# Varying a minibinder against a general stress protein 17M-like domain

The target was a general stress protein 17M-like domain-containing protein from Chloroflexota.

Target sequence: MSTYQNPNPQQTPIVAGVFQSENQAKVAVDELRKHNFAHDQIGVAIPEKSQVDSLSQDFMKLGVPQQQASYYESEFNSGHIVVSVRPDGREGEAEHILRDSGGYDQGEKKMGEEPPMKNEGER

Starting binder: LSPEARALIRAILESEDEEEIARAALLLITGPFDYTFEEYAALTRRLRERMGEEAGVTEEEVRRALAEDDLWAGIALFRRAYRRLRRRVRRAQ

A model of the two together, with the target as the first chain:
Amino acid sequence: MSTYQNPNPQQTPIVAGVFQSENQAKVAVDELRKHNFAHDQIGVAIPEKSQVDSLSQDFMKLGVPQQQASYYESEFNSGHIVVSVRPDGREGEAEHILRDSGGYDQGEKKMGEEPPMKNEGER
Amino acid sequence: LSPEARALIRAILESEDEEEIARAALLLITGPFDYTFEEYAALTRRLRERMGEEAGVTEEEVRRALAEDDLWAGIALFRRAYRRLRRRVRRAQ
């Protein structure tokens, strides 16, 4: 195991919302900016037409865990946009803004009715 | 910036292999990485450096997006330049 995912203790929690249109995602980004989330706290993943056969393998080569890599590939194939926020202690506010702008829970298929399930190492 | 985003940005800025640049750009666009608007502008300028006018994005457009602090415009310009690079790479295959 010479090359390893950084056991990075500053892995901060990420709040994410899934959007079905670029317009909704733009509204979400604009609202986050109005509420003083900085540019470097906001990430946007937009599906792009490409003939890349397996995005998840490429993400995993970069060190993205397999489960996350599979999730992003699934959203890419579904045409969904993901807005992510490094909340820096403002998790509830970030979630509210994303949801209020039309975003779904990252629990996705499981909609908002599924309780947020996390591995025991997180809360 | 996450280590993943840094690696992708480095590949775009430094690689001489346009196929590698295009793949890195695709992953950056489609992955929810926490990177800044200034990075989008620099990446777009890098693609302009390689393709000239073929990139389909002008320096004035990049400067305007930065001056207006318009993250979404910056992303759109980078995607436009990426699509031009993708087309160019496909022709080389």

Every structure and change in binding described here was computed, and none was measured.

## 1. L27->R

L27, in the binder's helix 2, lay against target D58 and F59. With L27->R, the predicted interaction was greatly strengthened, and this variant became the parent for further mutations. The arginine formed a salt bridge with D58, probably suiting that acid better than leucine had. The pose also shifted, bringing binder E4 to target K61 and binder P32 to target L55 and D58, so the bridge may not explain everything.

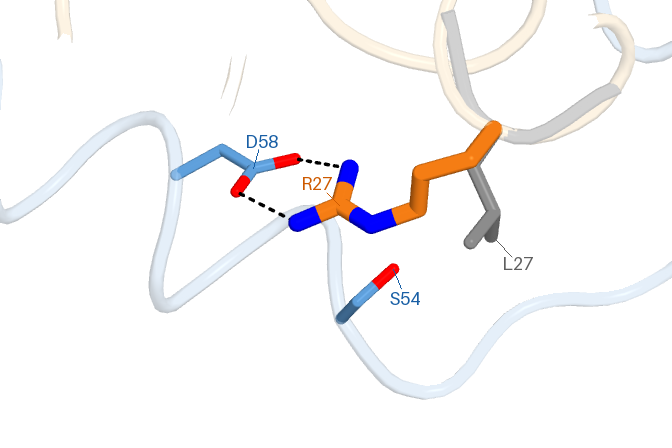
L27->R near target S54 and D58, with the old binder overlaid on the new pose (old side chain gray, new orange, target residues blue). The close-ups each come from a single predicted structure, whose polar contacts are dashed; the description keeps to bonds found in a majority of the models.

## 2. W72->E

W72, in the binder's helix 5, touched target E22, A25, K26, V29, V44 and I46. Judged against the parent, the variant's predicted hold was far looser. It could not be placed reliably on the target. A charged glutamate is probably a poor substitute for a broad ring on this largely nonpolar patch.

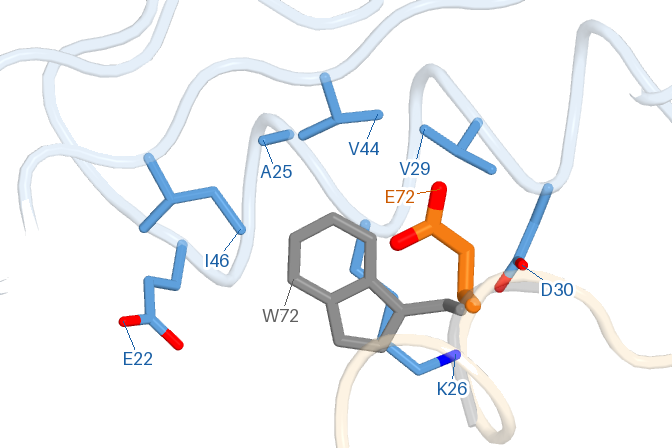
W72->E overlaid on the parent's pose, with target E22, A25, K26, V29, V44 and I46.

## 3. L71->W

Next door, binder L71 nestled against target V29, H39 and I42. The modelled complex with L71->W was looser than the parent's. Tryptophan kept only V29, binder W72 lost that same residue, and binder D69 lost its salt bridge to target R33. The larger ring probably crowded its neighbours.

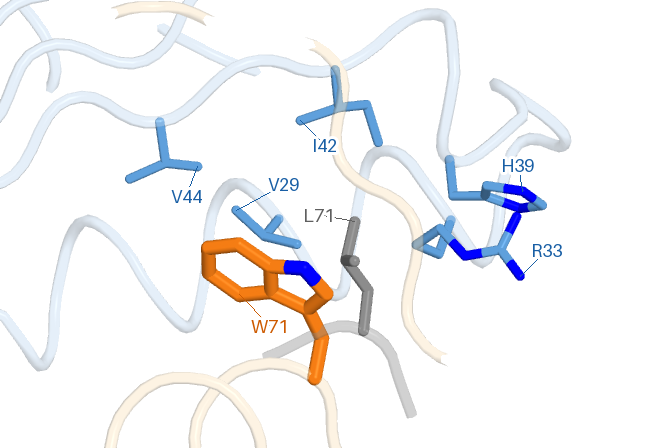
L71->W among target V29, R33, H39, I42 and V44.

## 4. T30->Y

T30, in the binder's helix 2, contacted target V52 and F76. The binder bearing T30->Y was predicted to stick far worse than the parent. No dependable pose emerged, perhaps because there was too little room for an aromatic ring.

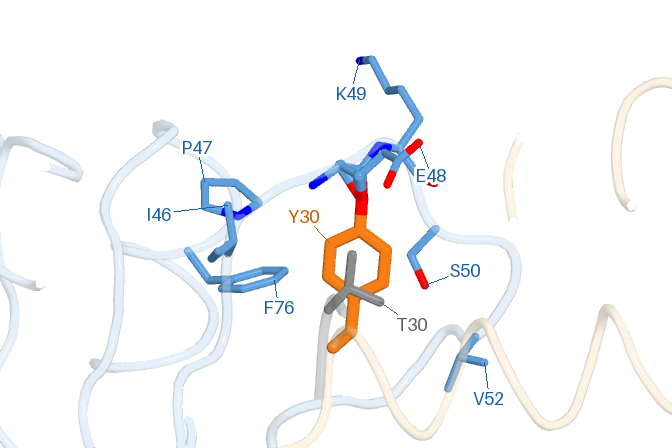
T30->Y with target I46 through S50, V52 and F76.

## 5. R83->Y

R83, in the binder's helix 5, made a salt bridge with target E48. Swapping in tyrosine undermined the predicted interaction. The new residue touched E48 and hydrogen-bonded to it, but this neutral contact apparently could not replace the charge pair.

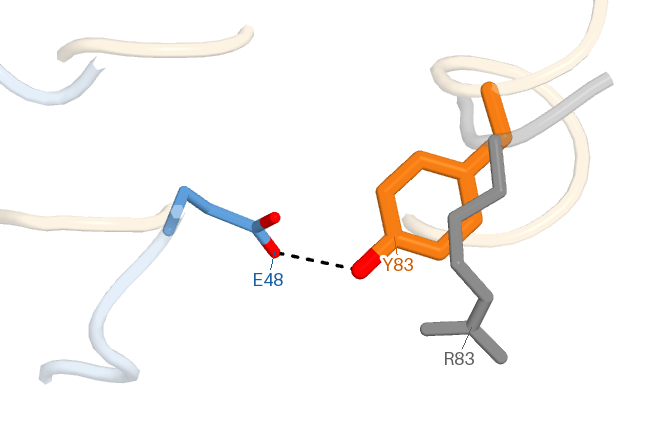
R83->Y beside target E48.

## 6. R86->Q

A turn further along, binder R86 only grazed target E48 in the parent. With R86->Q, the predicted hold was neither firmer nor looser, and the parent was kept. Glutamine just brushed target S50, suggesting that this position contributed little.

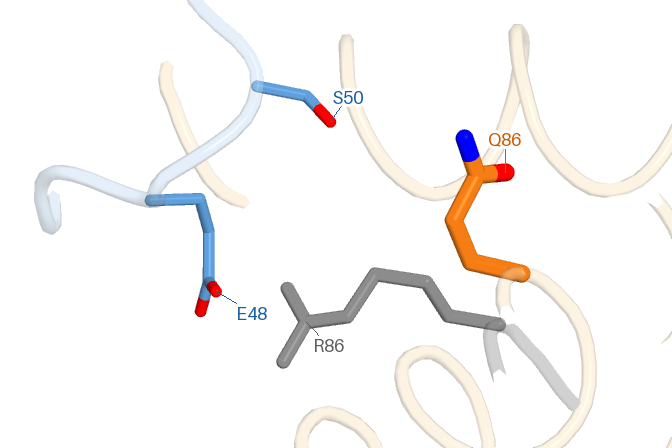
R86->Q near target E48 and S50.

## 7. P32->M/W72->V/R79->W

Binder loop residue P32 rested on target L55, D58, F59 and L62, while W72 covered its nonpolar patch. R79, in binder helix 5, formed salt bridges with target E22 and E48 and touched I46. The computed complex was far looser than the parent's.

Methionine reached toward the target's strands, valine kept only target K26 and V29, and tryptophan met I46 and E48 without salt bridges. Binder I29 also lost its backbone hydrogen bond to target I46, and binder R83 its bridge to E48. Any of these changes could have mattered, so no single mutation can be blamed.

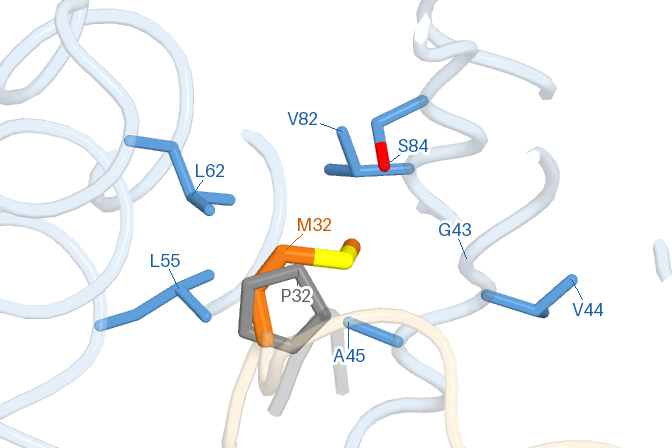
P32->M with target G43, V44, A45, L55, L62 and S84.

## 8. E4->N/I29->E/R86->N

E4, in binder helix 1, paired with target K61. I29, in helix 2, shared a backbone hydrogen bond with target I46 and touched E48, which binder R86 skimmed. This variant was expected to stick far worse than the parent.

N4 hydrogen-bonded to target D58, N86 found no lasting partner, and E29 only brushed target V44, A45 and I46. A charge beside that nonpolar stretch is a plausible cause, though it was not tested alone.

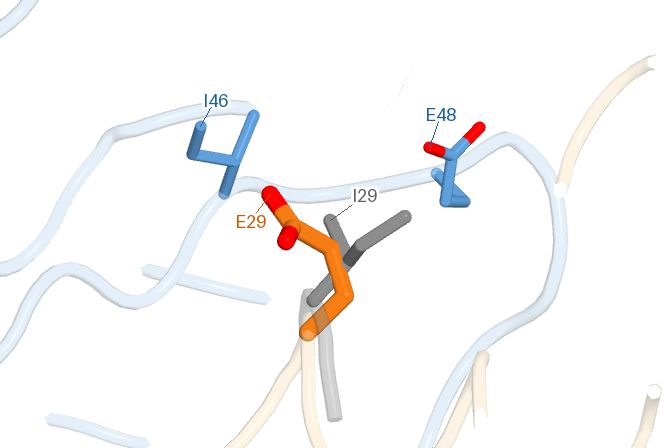
I29->E beside target I46 and E48.

## 9. P32->N/L71->S/R86->N

Binder P32 lay on the target helix around F59, L71 met target V29, H39 and I42, and R86 hardly reached target E48. Together, the mutations severely undermined the predicted interaction. N32 made hydrogen bonds to target D58 and S84, but S71 scarcely met H39 and N86 had no stable contact. The new polar bonds probably failed to repay the lost nonpolar packing.

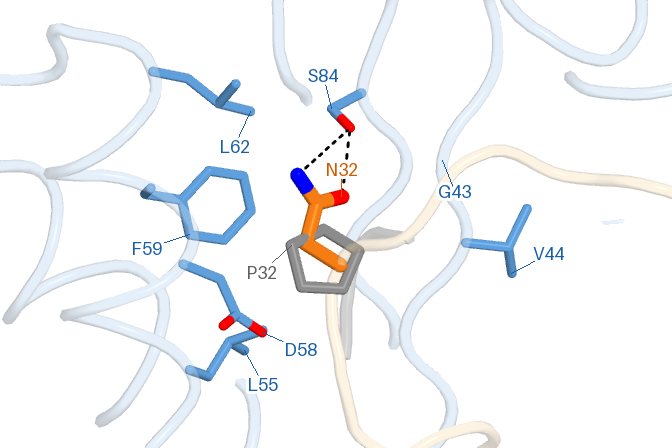
P32->N among target L55, D58, F59, L62 and S84.

## 10. D69->L

Binder loop residue D69 had a salt bridge to target R33 and a hydrogen bond to H39. Against the parent, the variant's modelled hold was far looser. The pose shifted, leaving leucine in glancing contact with target K26, V44 and I46. Losing a polar anchor may have let the binder slip.

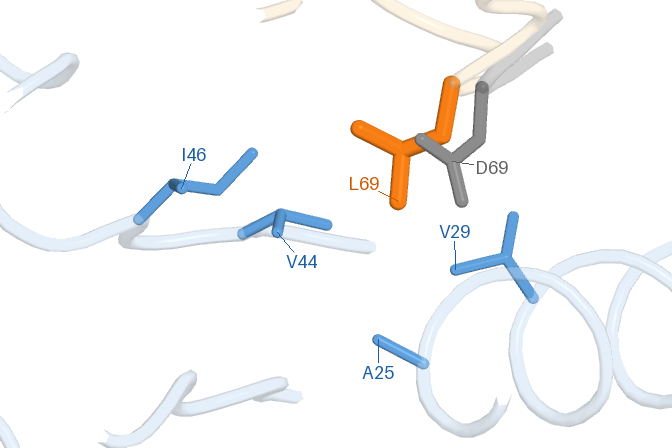
D69->L near target A25, V29, V44 and I46, with the old binder overlaid on the new pose.

## 11. R27->I

Binder R27 carried the salt bridge to target D58. The complex with R27->I was predicted to be much looser than the parent's. Isoleucine made no persistent contact. Like the original leucine, it offered no charge to D58, which probably explains why both trailed arginine.

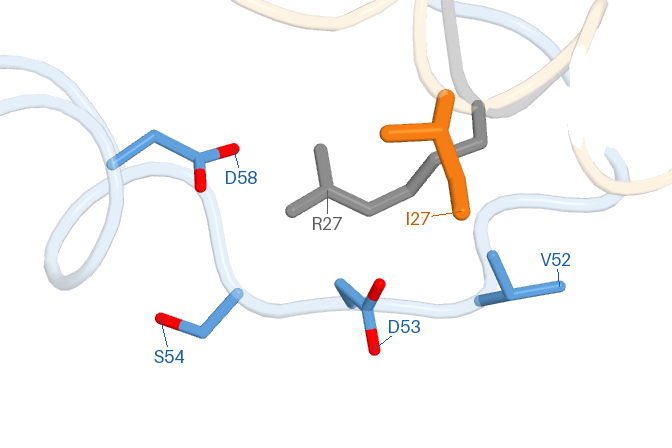
R27->I with target V52, D53, S54 and D58.

## 12. L26->V/D34->N/R83->P

Binder L26, in helix 2, touched target E48, loop residue D34 lay against target D40, and R83 paired with E48. The variant was predicted to stick much worse than the parent.

N34 extended to target Q41 and I42, but V26 and P83 lost steady contact, and binder I29's backbone bond disappeared. The stripped contacts around E48 probably hurt, and proline may have distorted helix 5, though these effects cannot be separated.

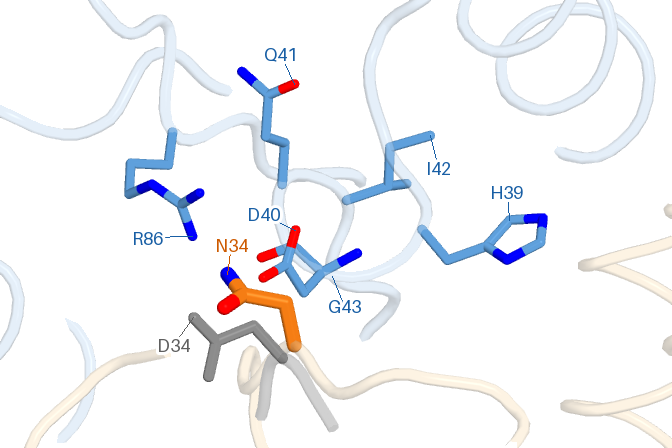
D34->N with target H39 through G43 and R86.

## 13. T30->L

Binder T30 sat against target V52 and F76. Once leucine replaced it, the computed interaction was sharply weakened. Leucine added contacts with target P47 and E48, but neighbouring binder I29 lost its backbone bond to target I46. The extra bulk probably pried the backbones apart.

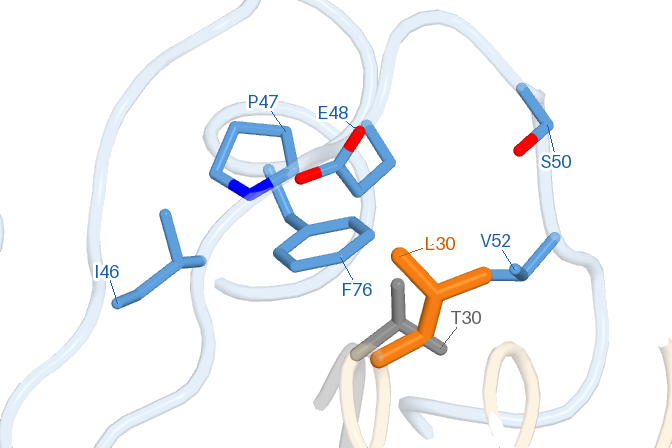
T30->L among target I46, P47, E48, V52 and F76.

## 14. T30->S

This mutation removed a methyl group from the same threonine beside target V52 and F76. The predicted hold was firmer, and the variant became the parent. Serine made only light contacts, including target A45, I46, V52 and F76. Taken with the tyrosine and leucine results, this suggests that a small residue lets the chains settle together.

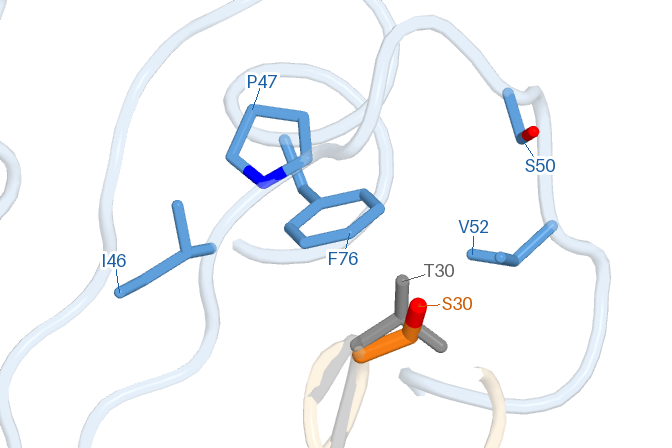
T30->S among target I46, P47, S50, V52 and F76.

## 15. D34->A/Y35->L/F37->L

In the binder's loop, D34 touched target D40 and Y35 grazed H39 and D40. F37, in binder helix 3, leaned on target H39. The modelled complex was tighter than the parent's, and all three mutations were carried forward.

A34 stayed against D40 and L35 skimmed H39. L37 added a backbone hydrogen bond to H39, which binder T36 now also touched. That bond, or the removal of an acid beside D40, may have helped, but neither was isolated.

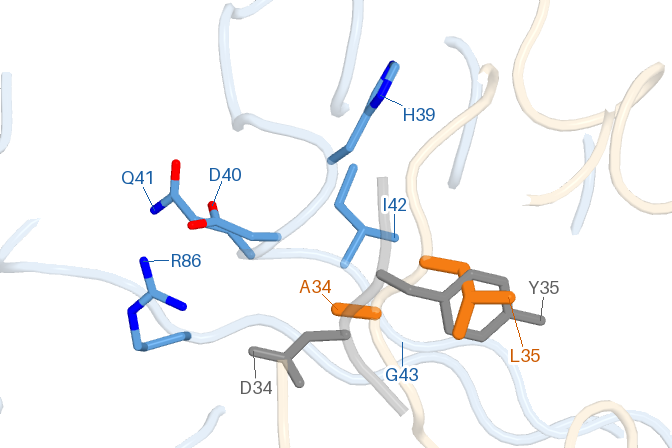
D34->A/Y35->L with target H39 through G43 and R86.

## 16. D69->N

Binder D69 still paired with target R33. The binder bearing D69->N was expected to stick about as well as the parent, which was retained. Asparagine traded the salt bridge for a hydrogen bond to target H39. Given leucine's result, polarity seems to matter more here than charge.

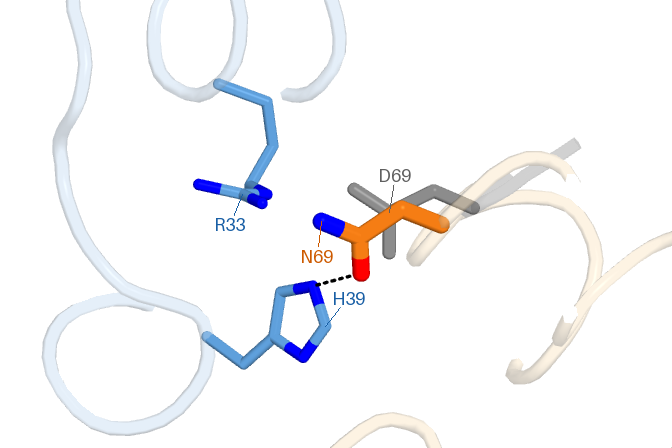
D69->N beside target R33 and H39.

## 17. A34->Y

Binder A34 touched only target D40. With A34->Y, the predicted interaction was essentially preserved, and alanine stayed. Tyrosine spread across target D40 through G43, L62 and R86, and hydrogen-bonded to S84. Binder P32 and L71 lost some contact, but the contacts do not clearly explain why this wider reach gained nothing.

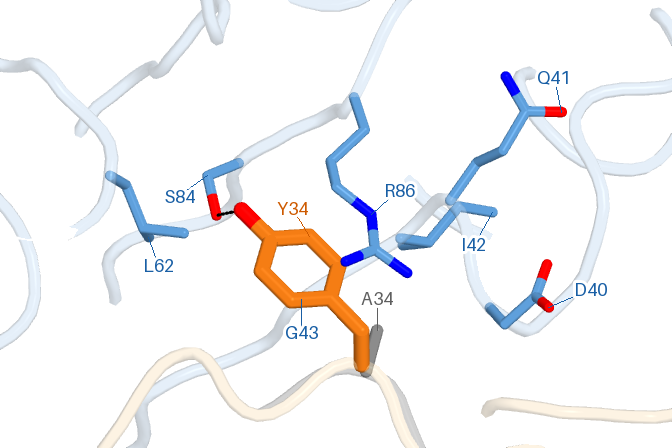
A34->Y with target D40 through G43, L62, S84 and R86.

## 18. T36->H

Binder loop residue T36 rested against target H39. The variant's computed hold roughly matched the parent's, and it was not adopted. Histidine touched both H39 and D40, while binder P32 lost target L55, perhaps an even trade.

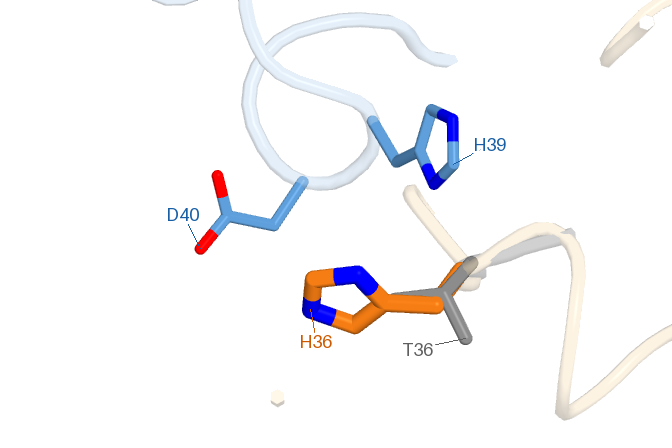
T36->H beside target H39 and D40.

## 19. R79->Y

Binder R79 bridged target E22 and E48 and lay against I46. The modelled complex with R79->Y was likely no different from the parent's, so arginine remained. Tyrosine contacted I46 and hydrogen-bonded to E48 and the backbone of target P47, which may have offset the lost salt bridges.

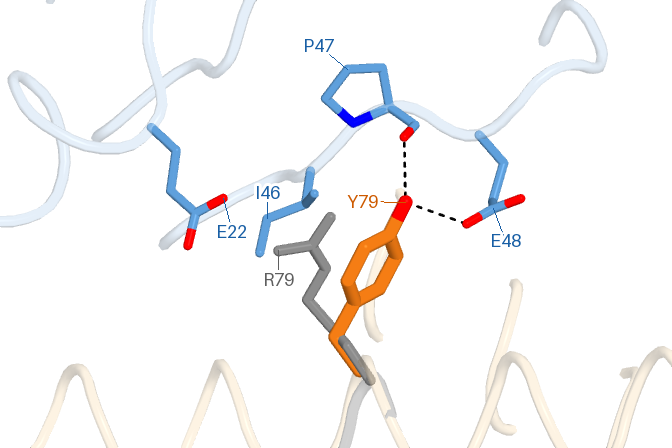
R79->Y with target E22, I46, P47 and E48.

## What this target wants from a binder

The best design was variant 14 with the additions from variant 15, together L27->R/T30->S/D34->A/Y35->L/F37->L. It had a confidently modelled interface and was predicted to bind far better than the start.

Final binder: LSPEARALIRAILESEDEEEIARAALRLISGPFALTLEEYAALTRRLRERMGEEAGVTEEEVRRALAEDDLWAGIALFRRAYRRLRRRVRRAQ

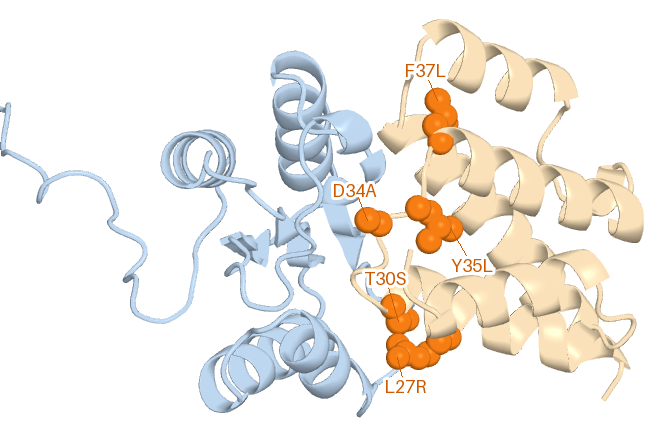
The final complex, with the target pale blue, the binder pale orange and side chains that differ from the start as orange spheres.

The predictions favor a nonpolar core, with binder W72 and L71 covering the patch around target V29. Around it, they favor positive charges at binder positions 27 and 83, facing target D58 and E48, and a polar residue at 69, facing target R33 and H39. Binder position 30 does best small, probably to protect the backbone bond between binder I29 and target I46. Binder A34, L35 and L37 are favored as a set near target H39 and D40.

There is some latitude, since the binder tolerated tyrosine at 34 or 79, histidine at 36 and glutamine at 86. Its I29 and P32 look worth keeping, although they were only changed alongside other residues. The predictions argue against extra bulk at 30 or 71, an acid at 72, and aliphatic side chains at 27 or 69.